How does a protein grip a small greasy patch ringed by charge? That is the problem at this site on THO complex subunit 1-like isoform X1, from the coral Montipora capricornis. Leucines and a histidine lie along a helix, with acidic and basic side chains nearby, so a binder must cover hydrocarbon without leaving polar groups short of partners.

The target sequence: MDLAQKTRKNEEQEMDKSSEAEALDQSFSYKSGTPSRDDVLLIAHELGTKWKMLGRVLDVSEPVLEQIEKDNDELSERCYKVLIRWQERFASEATYQRLAQALQHPPVDRAALAVKYCEKKTG

The starting design, a 67-residue helical minibinder: QSAEDRFYDRLIEEIPLKVFRILREAGPADEARGIRLFRTDRAGILRFFRELMRRNRHSGLARRLLQ

Backbone model:
């Protein structure tokens, strides 16, 4: 019994380690719940030009994205509004995991922000 | 001083993204310090930002705050 359990645990650990470079999508330790205001502000400050594509991946509608673009000249303000509208629409489902997946989406290409702000791992 | 403190406290609470942009224009070291203080010591960011604006009063950073 103990030997068989140890063997299965070892195999799972080895597979997790060997695949860590392949996918952050495999339910690694994300922060629980929805992004804090401070994290949203810091992500918005760092996101840059990809604010509109991030909005699309997060299912923010095109009319909302166009209004945000019209109403805001600064990239960080646009990104902040995208994230706020996303959180307002999806409420408890606007999770750190969903945001991390969107940041890692190839057209968005902001995986460093997912690691920096959405992962639970200690620095 | 108290009125000045309230002014800077309002900046961080009401327009934090503009404060971050000004920190970036001041330089990467000042940006990093300001972001760290934002996360850990809100009174400290007030003092730091006031000092930063005084140090850079001739560089246009204060004008950008008013825009």

Nothing here is measured: the complexes are predicted, and each edit's effect on binding is judged by computation from their interfaces. Every step starts from the best design so far, called the parent.

Step 1. What does F20W/F38R do, putting a bigger ring in the binder's helix 2 and a charge in helix 3?

Result: It ranks far worse. In the parent, F20 lies against target L41, L42 and H45, and F38 against D38 and L42. The variant has no reliable docked position. Crowding or charge beside the leucines could be responsible, but the edits cannot be separated.

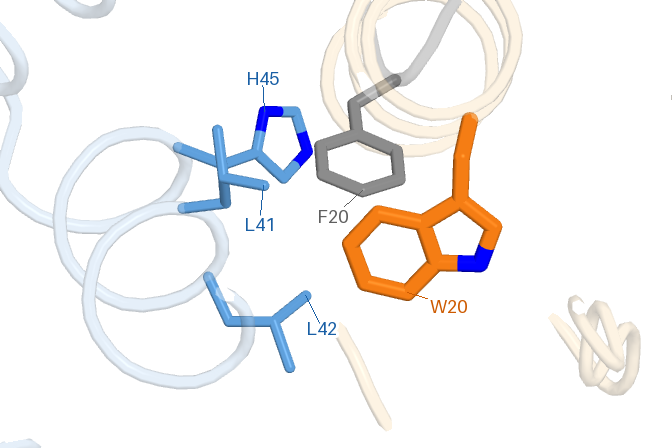
F20W laid onto the parent's pose by target L41, L42 and H45, with the old side chain gray, the new one orange and target residues blue. The close-ups each come from a single predicted structure, whose polar contacts are dashed; a bond that most other predictions lack is treated as absent in the text.

Step 2. How does R24K, exchanging one positive side chain for another in helix 2, fare?

Result: The design ranks far worse and cannot be placed with confidence. Binder R24 rests on target H45 and hydrogen bonds to both its side chain and its backbone. Lysine keeps the charge but probably cannot reproduce the bonding of arginine's flat, branched tip.

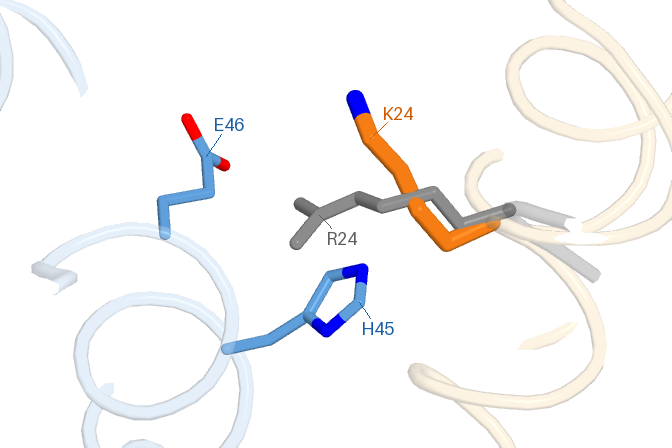
R24K on the parent's pose, with target H45 and E46.

Step 3. What happens when F38Y adds a hydroxyl to the ring?

Result: This small edit ranks far worse. Phenylalanine's packing against target D38 and L42 gives way to an uncertain pose. The hydroxyl may lack room, or may lose water without gaining a partner.

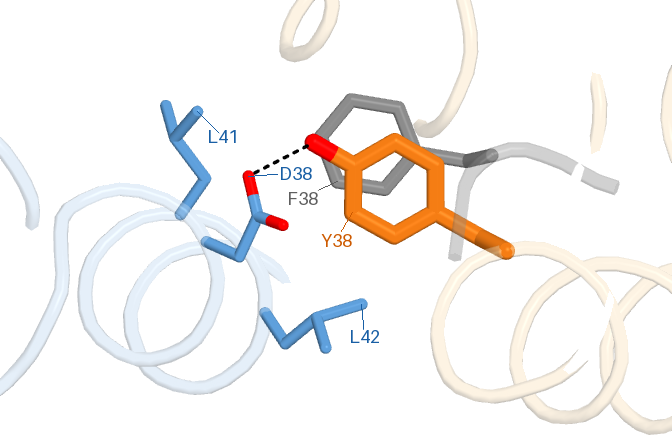
F38Y with target D38, L41 and L42.

Step 4. What about R36E/L66A, reversing a charge in helix 3 and trimming a leucine in helix 5?

Result: The pair ranks better and becomes the parent. Neither position steadily touches the target before or after, so contacts do not explain the gain, and neither edit can claim it alone.

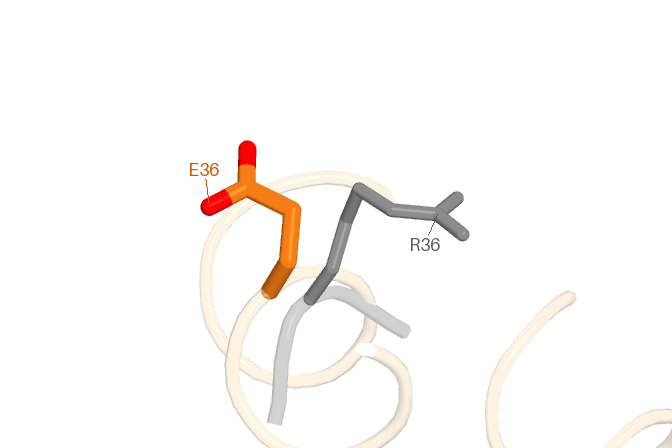
R36E, with no target residue near enough to draw.

Step 5. What comes of shortening an acid in helix 3 with E31D?

Result: Aspartate ranks far worse. Like the glutamate, it hydrogen bonds to target H45, and it also packs against that residue. The contacts offer no clear reason for the drop.

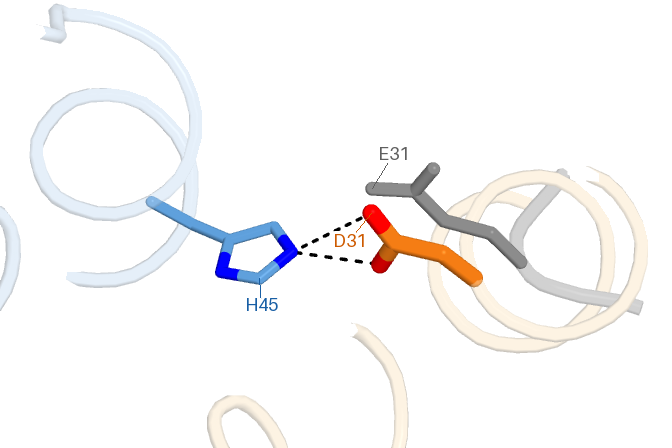
E31D beside target H45.

Step 6. How does E13M/F38D do, removing an acid from helix 1 and adding one to helix 3?

Result: It ranks far worse, with no dependable pose. Binder E13 has a backbone hydrogen bond with target R37, and F38 covers target D38 and L42. An aspartate at 38 would plausibly lose that packing and repel the target's D38, though E13M may contribute.

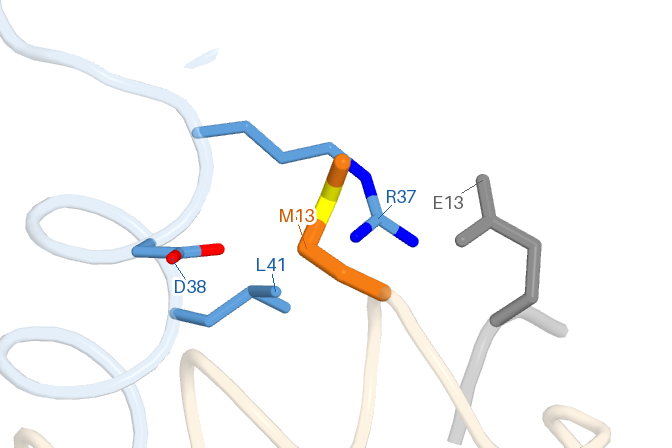
E13M on the parent's pose, with target R37, D38 and L41.

Step 7. What does R39M, taking a charge off helix 3, change?

Result: The variant ranks about the same, and the parent stays. Arginine and methionine both lean on target L42, suggesting that the hydrocarbon stem matters more here than the charged tip.

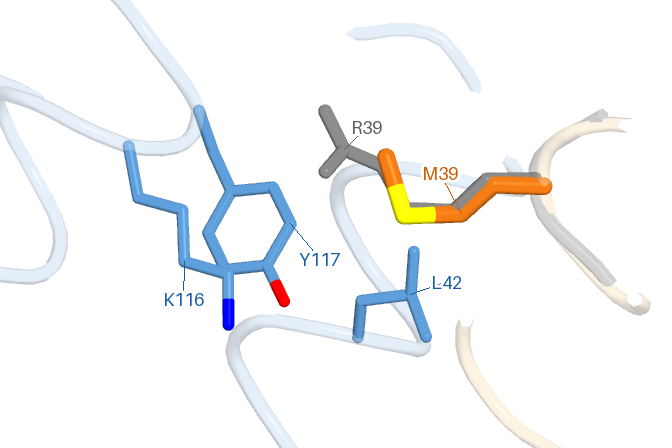
R39M with target L42, K116 and Y117.

Step 8. And L17D, which puts a short acid in helix 2?

Result: This ranks far worse. Binder L17 nestles among target L41, H45, S76, E77 and Y80, whereas the variant finds no convincing placement. Aspartate would probably bury a charge, and do so beside the negative E77.

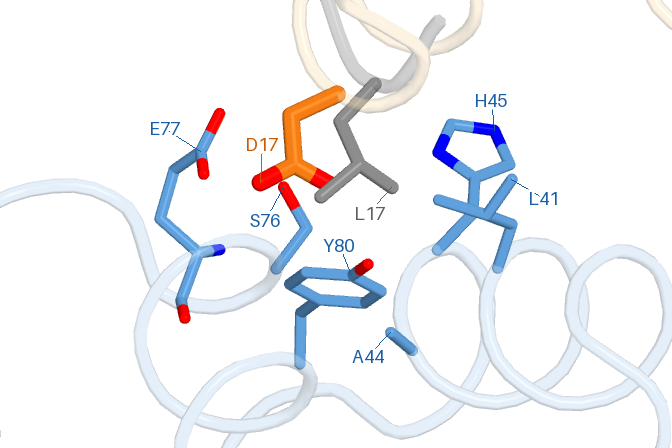
L17D on the parent's pose, among target L41, A44, H45, S76, E77 and Y80.

Step 9. What if F20N/F38W makes one phenylalanine small and polar and enlarges the other?

Result: The combination ranks far worse and its pose is uncertain. Both original rings meet target L42. Asparagine may cover too little of the patch, tryptophan may crowd it, or both.

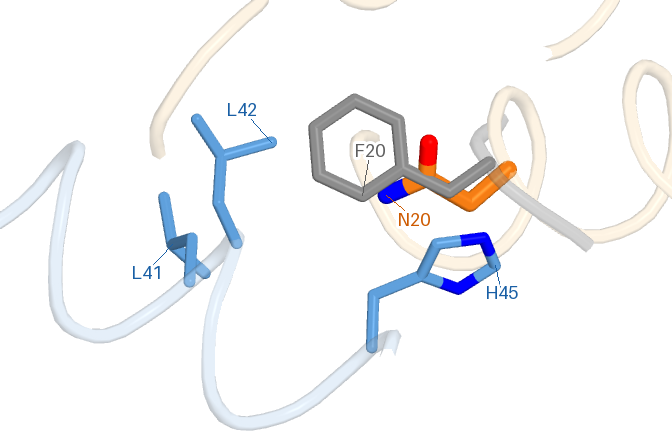
F20N on the parent's pose, with target L41, L42 and H45.

Step 10. Where does I35H, a polar ring in helix 3, land?

Result: Histidine ranks far worse. The parent's I35 sits against target L42, while the variant lacks a trustworthy docking. A flat, polar ring is likely a poor substitute for branched hydrocarbon next to leucine.

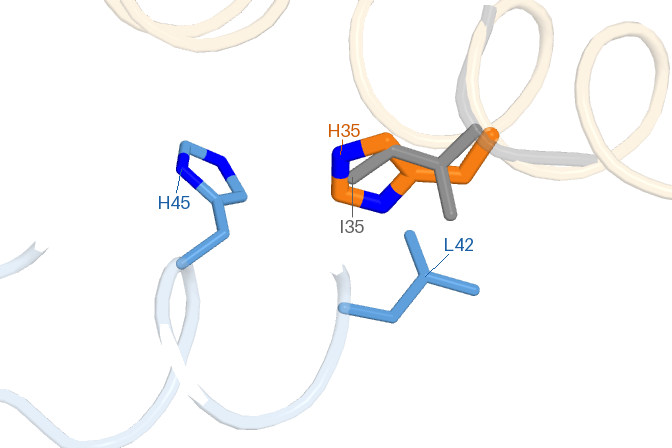
I35H on the parent's pose, with target L42 and H45.

Step 11. What follows when R24Q/E31S swaps two charges for neutral polar groups?

Result: The design ranks far worse, and no clear complex emerges. Binder R24 and E31 both hydrogen bond to target H45. Their replacements can form such bonds too, but may be too short to reach.

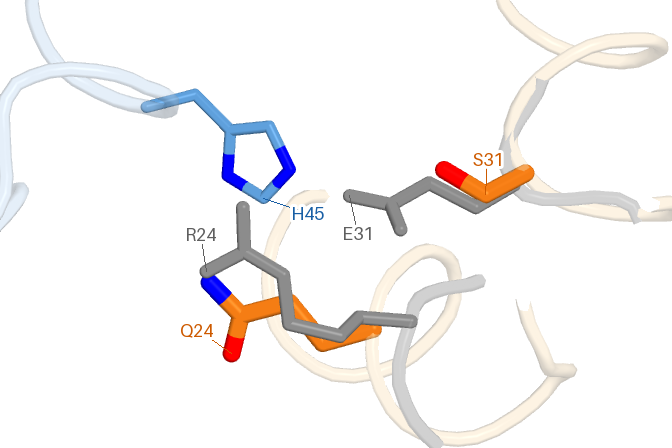
R24Q/E31S on the parent's pose, with target H45.

Step 12. How does F20S/R21W, moving aromatic bulk one place along helix 2, turn out?

Result: It ranks far worse, without a settled pose. Binder R21 forms salt bridges with target E74 and E77 and a hydrogen bond with S76. Tryptophan cannot pair with those charges, and serine offers the leucines little of F20's surface, so either edit could be costly.

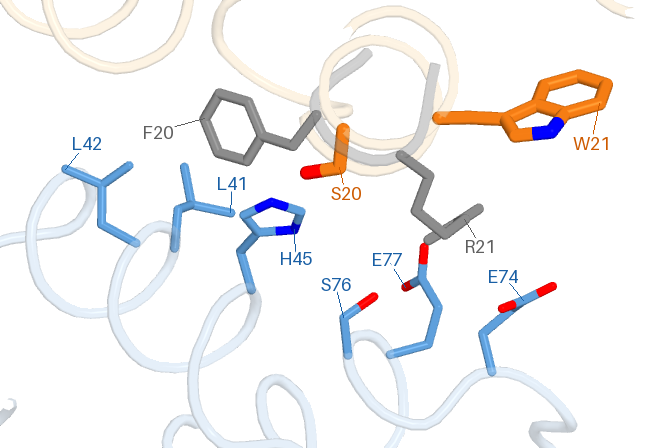
F20S/R21W on the parent's pose, with target L41, L42, H45, E74, S76 and E77.

Step 13. What is the effect of R42E, a charge reversal in helix 4?

Result: The reversal ranks far worse. Binder R42 makes a salt bridge with target D38. Glutamate would set acid against acid, which may be why the variant cannot be reliably positioned.

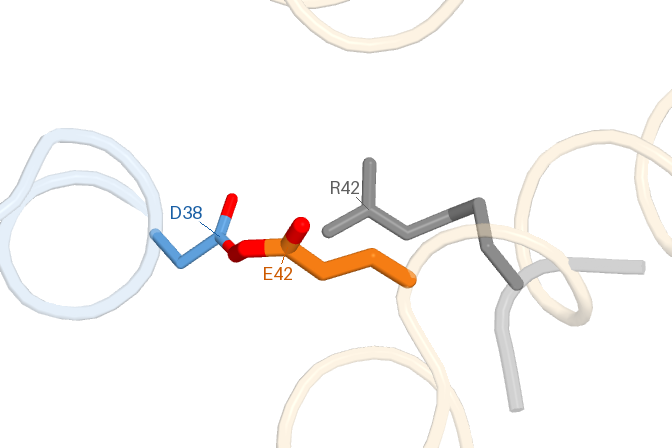
R42E with target D38.

Step 14. What about F20L/E31Y, removing a ring from helix 2 and adding one to helix 3?

Result: Together they rank far worse, leaving the docking in doubt. Leucine is hydrophobic but may not match F20's fit over target L41, L42 and H45. Tyrosine could also upset the hydrogen bond from position 31 to H45.

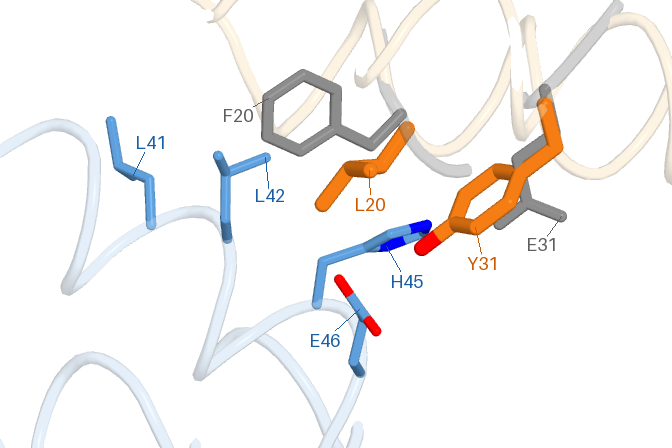
F20L/E31Y on the parent's pose, with target L41, L42, H45 and E46.

Step 15. How does F20E/F38K, replacing both rings with opposite charges, compare?

Result: It ranks far worse and has no credible pose. Even if the new side chains paired with each other, they would probably cover the target's leucines poorly compared with the phenylalanines.

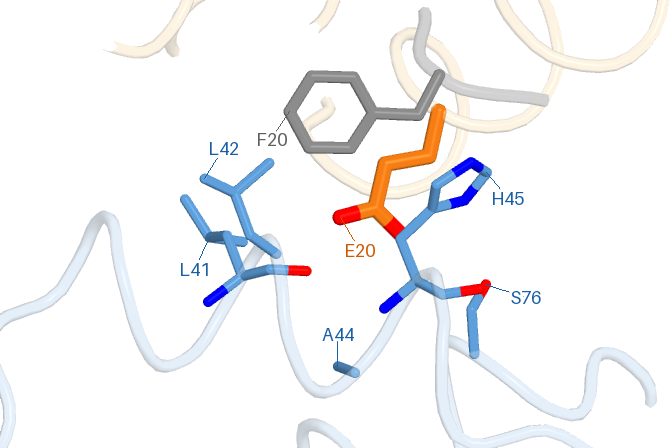
F20E on the parent's pose, with target L41, L42, A44, H45 and S76.

Step 16. What does I15K do in the loop before helix 2?

Result: Lysine ranks better and joins R36E/L66A in the parent. Neither side chain makes a consistent target contact. Lysine may suit a loop open to water, but the interface does not explain the gain.

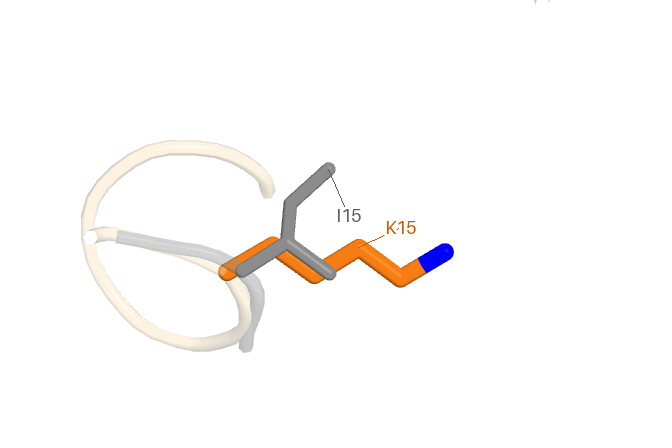
I15K, with no target residue within drawing range.

Step 17. What happens when L17Y exchanges leucine for an aromatic ring?

Result: The edit ranks far worse, and the binder's placement becomes unclear. Tyrosine may be too bulky or polar for the space leucine fills between target L41, H45 and Y80. Taken with L17D, this suggests that both size and hydrophobicity count.

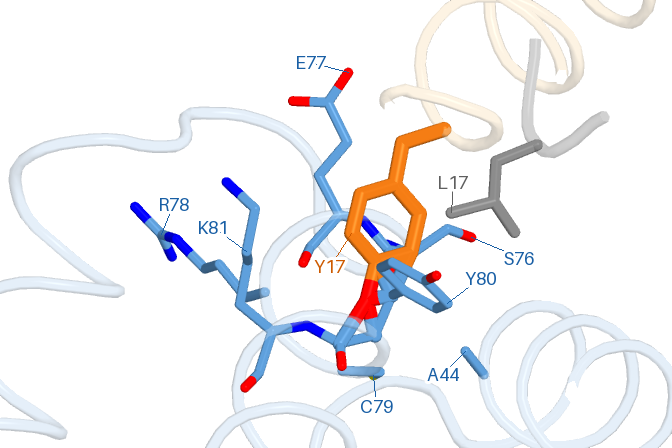
L17Y with target residues including A44, S76, E77 and Y80.

Step 18. How does E31H, trading the helix 3 acid for a histidine, fare?

Result: It ranks better and is kept. Binder H31 hydrogen bonds to target H45, as glutamate does. Since aspartate also makes that bond yet ranks far worse, the bond alone cannot explain the order; geometry or charge may matter.

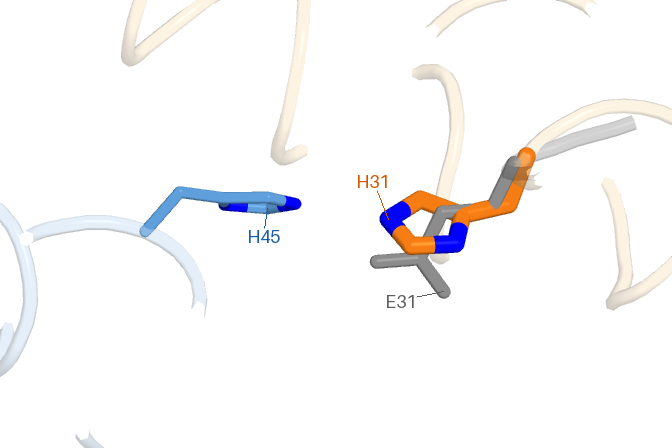
E31H beside target H45.

The best design carries I15K/E31H/R36E/L66A. It ranks far better than the start, and its interface is predicted with confidence.

Its sequence: QSAEDRFYDRLIEEKPLKVFRILREAGPADHARGIELFRTDRAGILRFFRELMRRNRHSGLARRLAQ

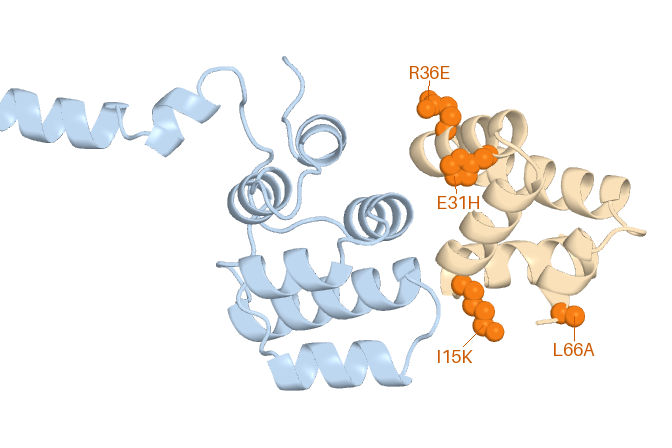
The whole final complex, target pale blue and binder pale orange, with the side chains of I15K/E31H/R36E/L66A as orange spheres.

So what does this target want? The predictions favor a fitted hydrophobic center: binder L17 between target L41, H45 and Y80, with F20, I35 and F38 over the patch formed by L41 and L42. Single edits support leucine at 17, isoleucine at 35 and phenylalanine at 38. The case for F20 is less direct, since it only changes alongside other edits. Binder position 39 accepts arginine or methionine against L42.

Around that center, the predictions favor specific polar partners: arginine at 24 and histidine at 31 for target H45, and arginine at 42 for target D38. Binder R21 complements target E74 and E77, though it is never tested alone.

The things to avoid are charge, polar groups or extra bulk in the center, shorter side chains at 24 and 31, and an acid facing target D38. The modelled gains come from leaving the center intact while editing position 31 and positions that make no lasting contact with the target.